Designing a minibinder against an HPr domain

A histidine in a loop is the landmark of this site on the HPr domain-containing protein from Thermogemmatispora. Nearby, helices present hydrophobic side chains and arginines.

Target sequence: MPIVERNLVITNKVGLHARPARLLVQTAALFQSQILLQYGAQTVNAKSIVGVLRLGARCGSTIHLRAEGEDAEEAVRSIEELVQRNFDEEEEADRPQGESTTGISSETPA

Starting minibinder, 68 residues: MFEGMSDKELRAFAKLIKDEIRAGVSKDEAEDMIRIMEGAKEFSKDHPFLVSFADEIIAAAEEKIRNQ

Backbone model:
Amino acid sequence: MPIVERNLVITNKVGLHARPARLLVQTAALFQSQILLQYGAQTVNAKSIVGVLRLGARCGSTIHLRAEGEDAEEAVRSIEELVQRNFDEEEEADRPQGESTTGISSETPA
Amino acid sequence: MFEGMSDKELRAFAKLIKDEIRAGVSKDEAEDMIRIMEGAKEFSKDHPFLVSFADEIIAAAEEKIRNQ
Repeated sequence: MPIVERNLVITNKVGLHARPARLLVQTAALFQSQILLQYGAQTVNAKSIVGVLRLGARCGSTIHLRAEGEDAEEAVRSIEELVQRNFDEEEEADRPQGESTTGISSETPA
Repeated sequence: MFEGMSDKELRAFAKLIKDEIRAGVSKDEAEDMIRIMEGAKEFSKDHPFLVSFADEIIAAAEEKIRNQ
């Protein structure tokens, strides 16, 4: 069976808290693959809300995603896209991803 | 953990967790949830609504352990 692995960086400010964890679990449940998340010494089932909360991933954390099954590539891609959208926090439907301007004014003018 | 959630969202989240606990998490998982929620309470003690929802989850996990 296909195995797809991806490292994902959590960039939403509050991390894998209540709403992001719920969204991640809902997304993982769409797929037939076995989906595991690893952070530190913890490995959990991505389809379990209790499991995902046990991970304890915060903003800046890198989690390791592993999916195994015929739809593993789709599963990883879908979860990656969810993470890239910051779990739809701050009603991203109202604010396109490119409008987040909360960065510190820094020396990167380009 | 609960930062930025409305009261309605917190209630839905607590229900989701409690339903999974009742559906059959292991004792180890229930114990871990208690630790996580106790930590969240300590971090959130200036937010009474957050403490209240953590307490609900702890109570469900404790019931699961006691009813085993």

All structures and binding effects here are computed estimates that only experiments could confirm. Each variant is compared with the reference, the best design so far, and its mutations are discarded unless stated otherwise.

1. What does G4Q/E29A do, in the binder's opening loop and helix 2? Prediction: predicted binding is unchanged. Position 4 makes no lasting contact either way, and A29 still rests against target R54, suggesting that this glutamate's charge is dispensable here.

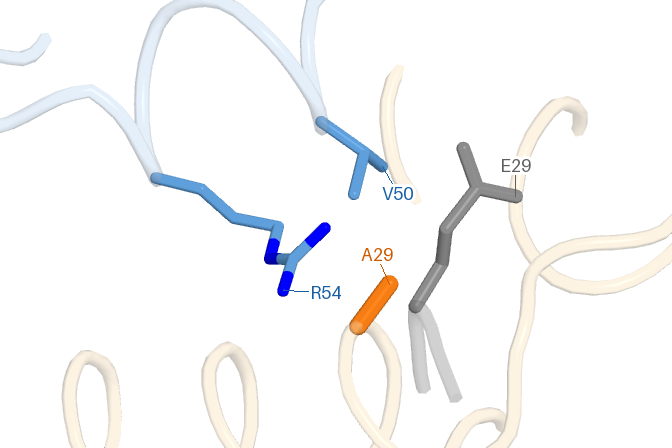
E29A beside target V50 and R54, with the old side chain gray, the new one orange and target residues blue. Only one of the repeated predictions is pictured each time, with dashes for its possible hydrogen bonds; some don't hold up in repeat predictions, and the text doesn't count them.

2. How does E20S, in helix 1, fare? Prediction: it is inferior by the score. Binder E20 lies against target S48, I49 and V50, hydrogen bonding to S48 and to the backbone of the other two. Serine only grazes them and is probably too short to make those bonds.

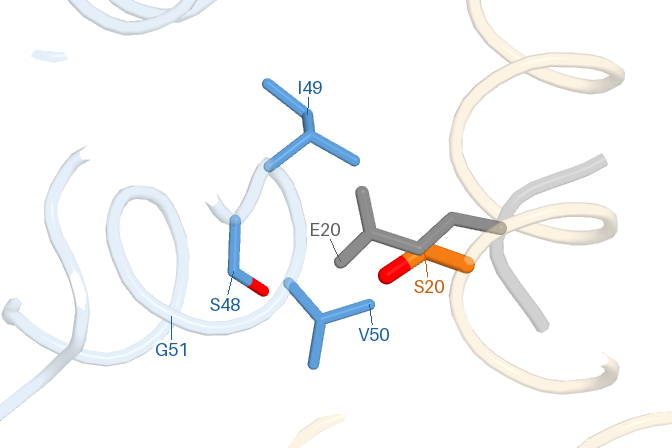
E20S with target S48, I49, V50 and G51.

3. And E20L, at the same position? Prediction: the variant is predicted to bind far worse. No reliable bound arrangement emerges. Leucine's side chain cannot hydrogen bond, so it would presumably leave the glutamate's partners on the target unsatisfied.

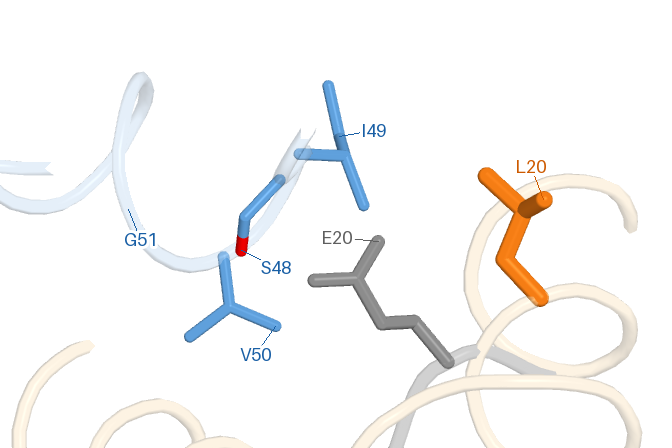
E20L with target S48, I49, V50 and G51.

4. What follows from I17A in helix 1? Prediction: predicted binding is improved, and this becomes the reference. Isoleucine touches target I49 and L53, whereas alanine only brushes I49. Binder A12 now meets target R22, and binder E29 replaces binder V25 against target V50. The smaller side chain may let the helices settle more favorably.

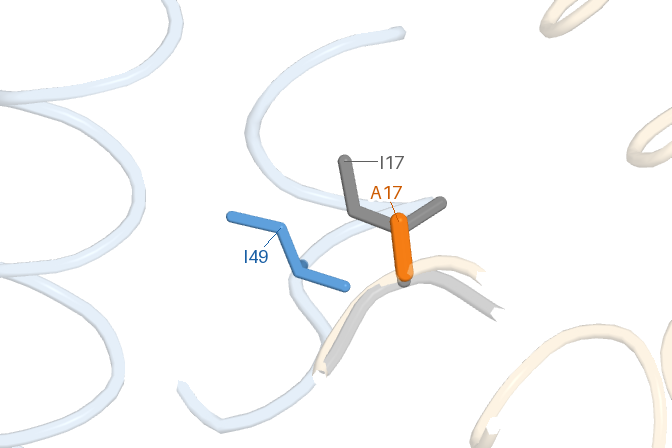
I17A near target I49, with the old binder laid onto the new pose.

5. What about F13W/L16T, both in helix 1? Prediction: the pair is predicted to impair binding. W13 keeps the phenylalanine's contacts with target A18, R22, I49 and L53 and adds a hydrogen bond to the A18 backbone. T16 still touches target I49, but binder A12 leaves target R22. Either the bulkier ring or the smaller, more polar threonine could be responsible.

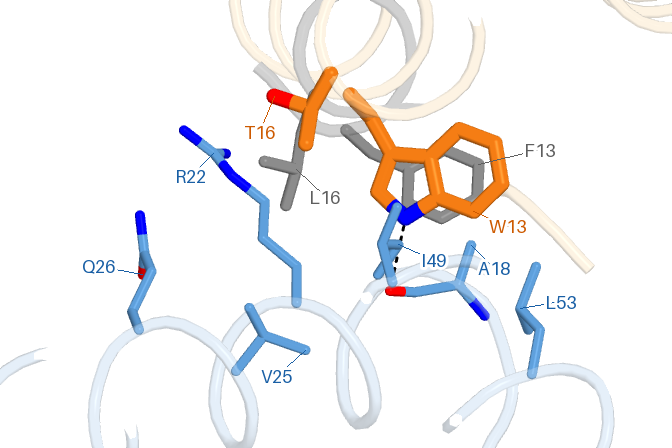
F13W/L16T among target A18, R22, I49 and L53.

6. Does D28E, in helix 2, change anything? Prediction: it is level with the reference by the score. Glutamate offers the same charge with more reach, yet like aspartate it only skims target R54.

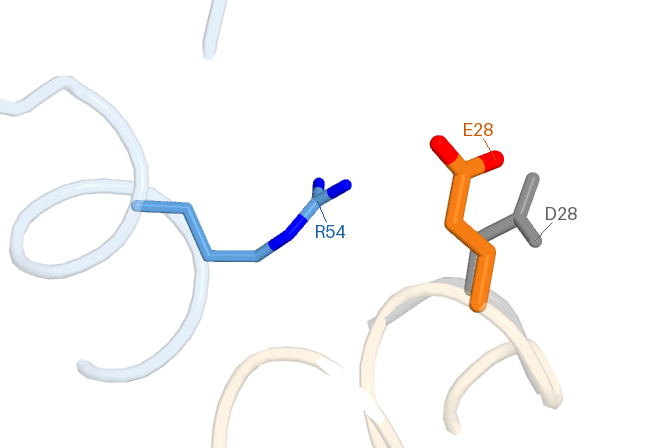
D28E beside target R54.

7. Where does E9W/E20Q, in helix 1, stand? Prediction: predicted binding is greatly reduced. W9 trades a salt bridge with target R19 for packing against R19, R22 and L23. Q20 bonds to the target backbone at K47 and I49, losing the bonds to S48 and V50, and binder E29 parts from target R54. Both lost charges may matter, but their shares cannot be separated.

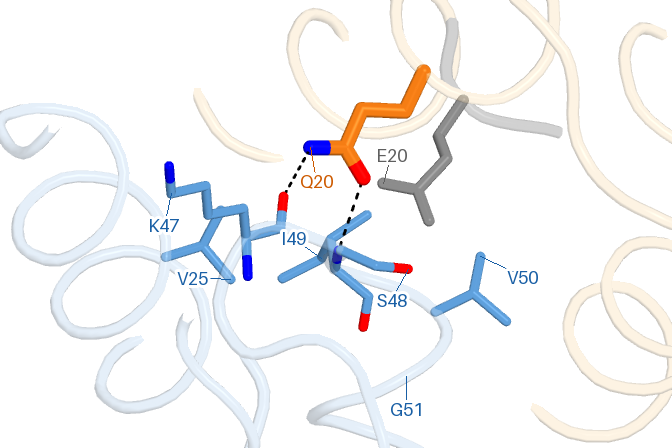
E20Q with target K47, S48, I49 and V50.

8. What if E9K reverses a charge in helix 1? Prediction: this variant is predicted to bind worse. The salt bridge to target R19 gives way to a positive charge near both R19 and R22, making repulsion a likely cause.

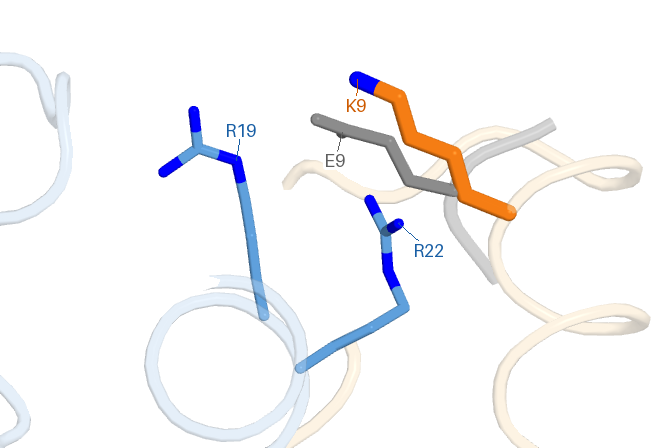
E9K beside target R19 and R22.

9. What happens with D28E/K64N, in helices 2 and 3? Prediction: the pair is superior by the score, and both mutations are kept. E28 now forms a salt bridge with target R54, although binder M1 loses a backbone hydrogen bond to target A18. Since D28E alone was neutral, K64N seems to contribute, but position 64 has no stable target contact to explain how.

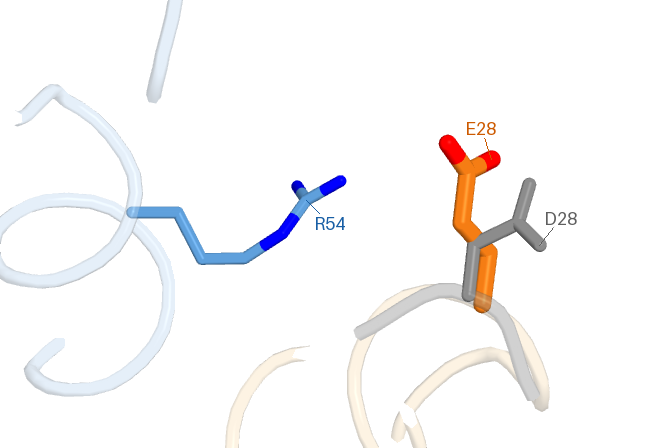
D28E with target R54.

10. How does F13V/E28I, in helices 1 and 2, compare? Prediction: predicted binding is reduced. V13 still reaches target A18 and R22 but no longer I49 or L53, and I28 cannot form the salt bridge to target R54. Binder E29 and I36 also lose target V50 and L53, respectively. Lost hydrophobic coverage and lost charge pairing are both plausible costs.

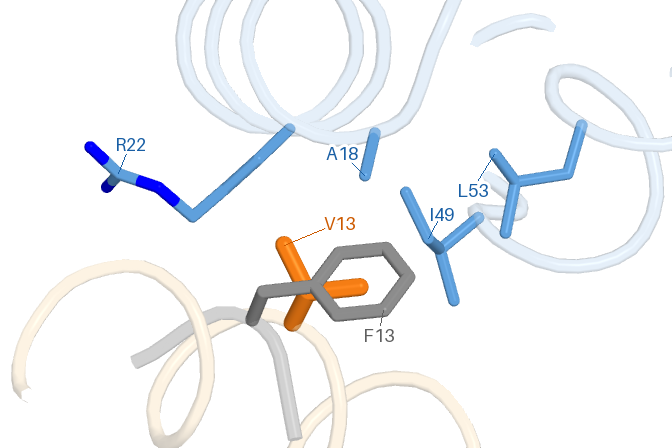
F13V among target A18, R22, I49 and L53.

11. What comes of E9W/F13L in helix 1? Prediction: it is far inferior by the score. The binder cannot be placed with confidence, so the new contacts are unknown. The mutations remove both the acid paired with target R19 and the ring covering target A18, I49 and L53, perhaps too much to lose together.

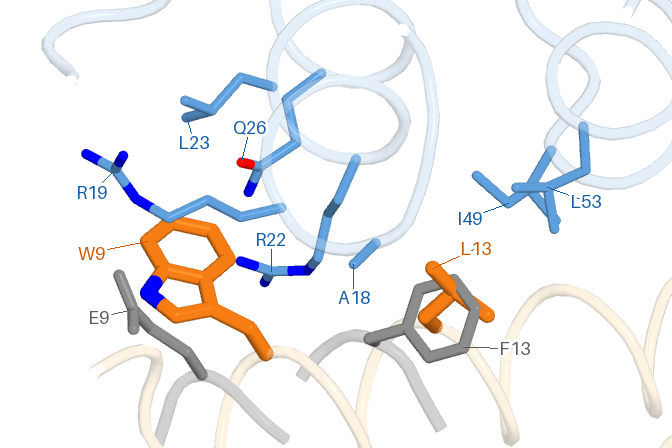
E9W/F13L with target A18, R19, R22, I49 and L53.

12. And A17W, back in the middle of the helix 1 face? Prediction: it is predicted to impair binding severely. Alanine only brushes target I49, and with tryptophan no dependable complex emerges. Alanine outranks both isoleucine and tryptophan here, which suggests that space is tight.

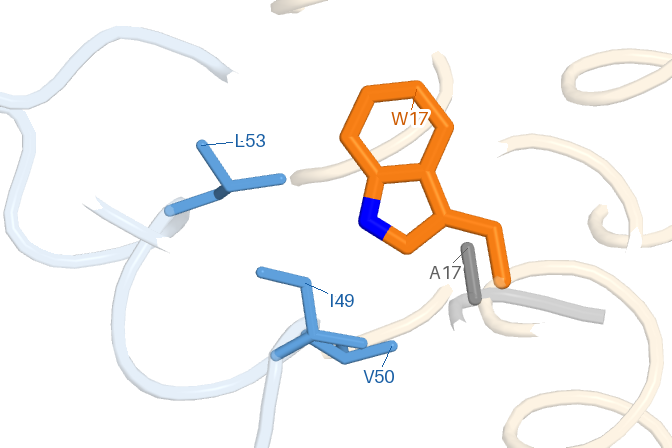
A17W near target I49, V50 and L53.

13. What does H47N/N64A do, in a binder loop and helix 3? Prediction: predicted binding is essentially unchanged. Neither position engages the target steadily, before or after. Binder E29 loses its salt bridge to target R54 at no evident cost, consistent with variant 1.

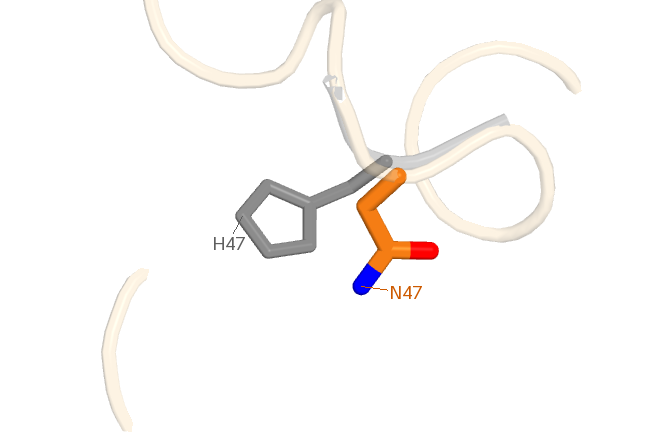
H47N, with no target residue close enough to be drawn.

14. How about M1F/D32S, in the opening loop and helix 2? Prediction: the pair is predicted to bind worse. F1 extends the methionine's contact with target H17 to A18 and L53, and its backbone bonds to H17. S32 replaces a salt bridge to target R54 with a hydrogen bond, and binder E20 loses its bond to the target V50 backbone. These polar losses may outweigh the added packing.

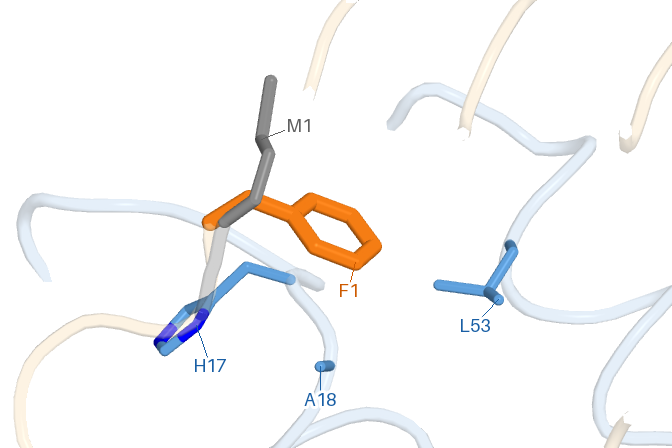
M1F with target H17, A18 and L53.

15. What is the effect of F43E/L50R, in binder helices 2 and 3? Prediction: it is predicted to improve binding and becomes the reference. Neither position holds a target contact, whether hydrophobic or charged. Elsewhere, binder M1 regains its backbone bond to target A18, and binder E3 touches target V14 and hydrogen bonds to H17, while binder F13 leaves target R22. The benefit appears indirect and cannot be assigned to either mutation.

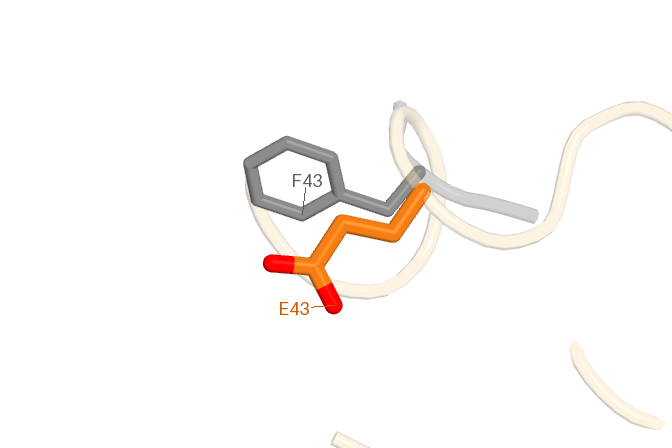
F43E, with no target residue near enough to be shown.

16. Where does M1V/M5Q, in the opening loop, land? Prediction: predicted binding is sharply reduced. V1 keeps the backbone bond to target A18 and meets L53 but leaves H17. Q5 stays against target A18 and R19, adding a bond to the R19 backbone. Binder E3 loses target V14 and H17, so the loop's release of that histidine may explain the drop.

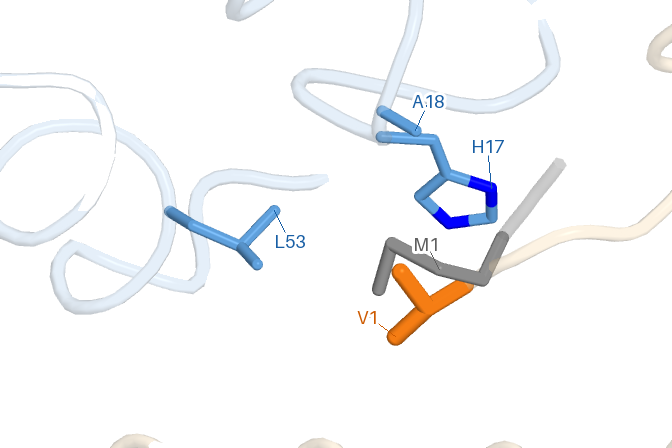
M1V with target H17, A18 and L53.

17. What about A12W/M33Y, in helices 1 and 2? Prediction: by the score, it is greatly inferior. W12 lies against target R22 and Q26, where alanine only grazes R22. Y33 keeps the methionine's contact with target V50 but not L53. Binder L16 also loses target I49, and binder E3 loses target V14 and H17. One or both rings may push the binder out of position.

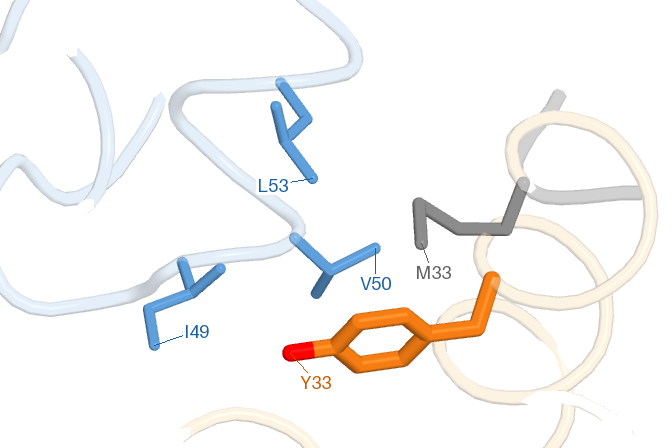
M33Y near target I49, V50 and L53.

The best design is variant 15, which carries I17A/D28E/F43E/L50R/K64N. It is predicted to bind far better than the start, with a confidently modelled interface.

Final sequence: MFEGMSDKELRAFAKLAKDEIRAGVSKEEAEDMIRIMEGAKEESKDHPFRVSFADEIIAAAEENIRNQ

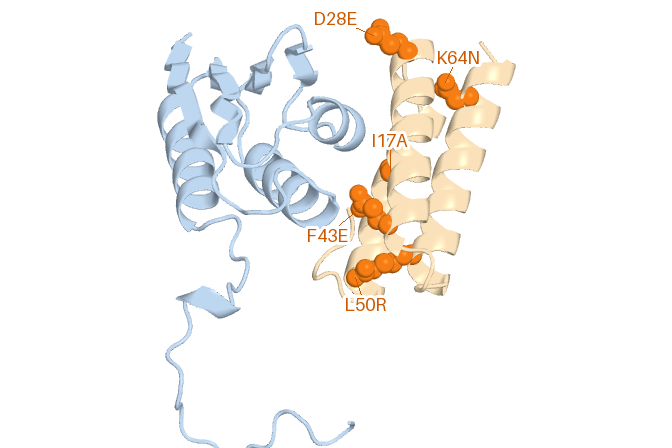
The final complex, with the target pale blue, the binder pale orange and side chains that differ from the start as orange spheres.

What, then, does this target want? The predictions favor a hydrophobic center bordered by acids. Binder F13, L16, M33 and I36 together cover target A18, I49, V50 and L53, with a small residue preferred at binder position 17. Binder E20 hydrogen bonds to target S48 and the I49 and V50 backbone, binder E9 pairs with target R19, and binder E28 and D32 pair with target R54, while the charge on binder E29 seems optional. In the binder's opening loop, M1 and E3 hold target H17, and M5 lies against target A18 and R19.

The predictions disfavor replacing binder E20, putting a positive charge at position 9 or adding bulk at 17. More tentatively, since the mutations came in pairs, they also disfavor resizing F13, replacing the loop methionines and placing large rings at 12 and 33. Positions away from the interface may help as well, in ways that direct contacts do not explain.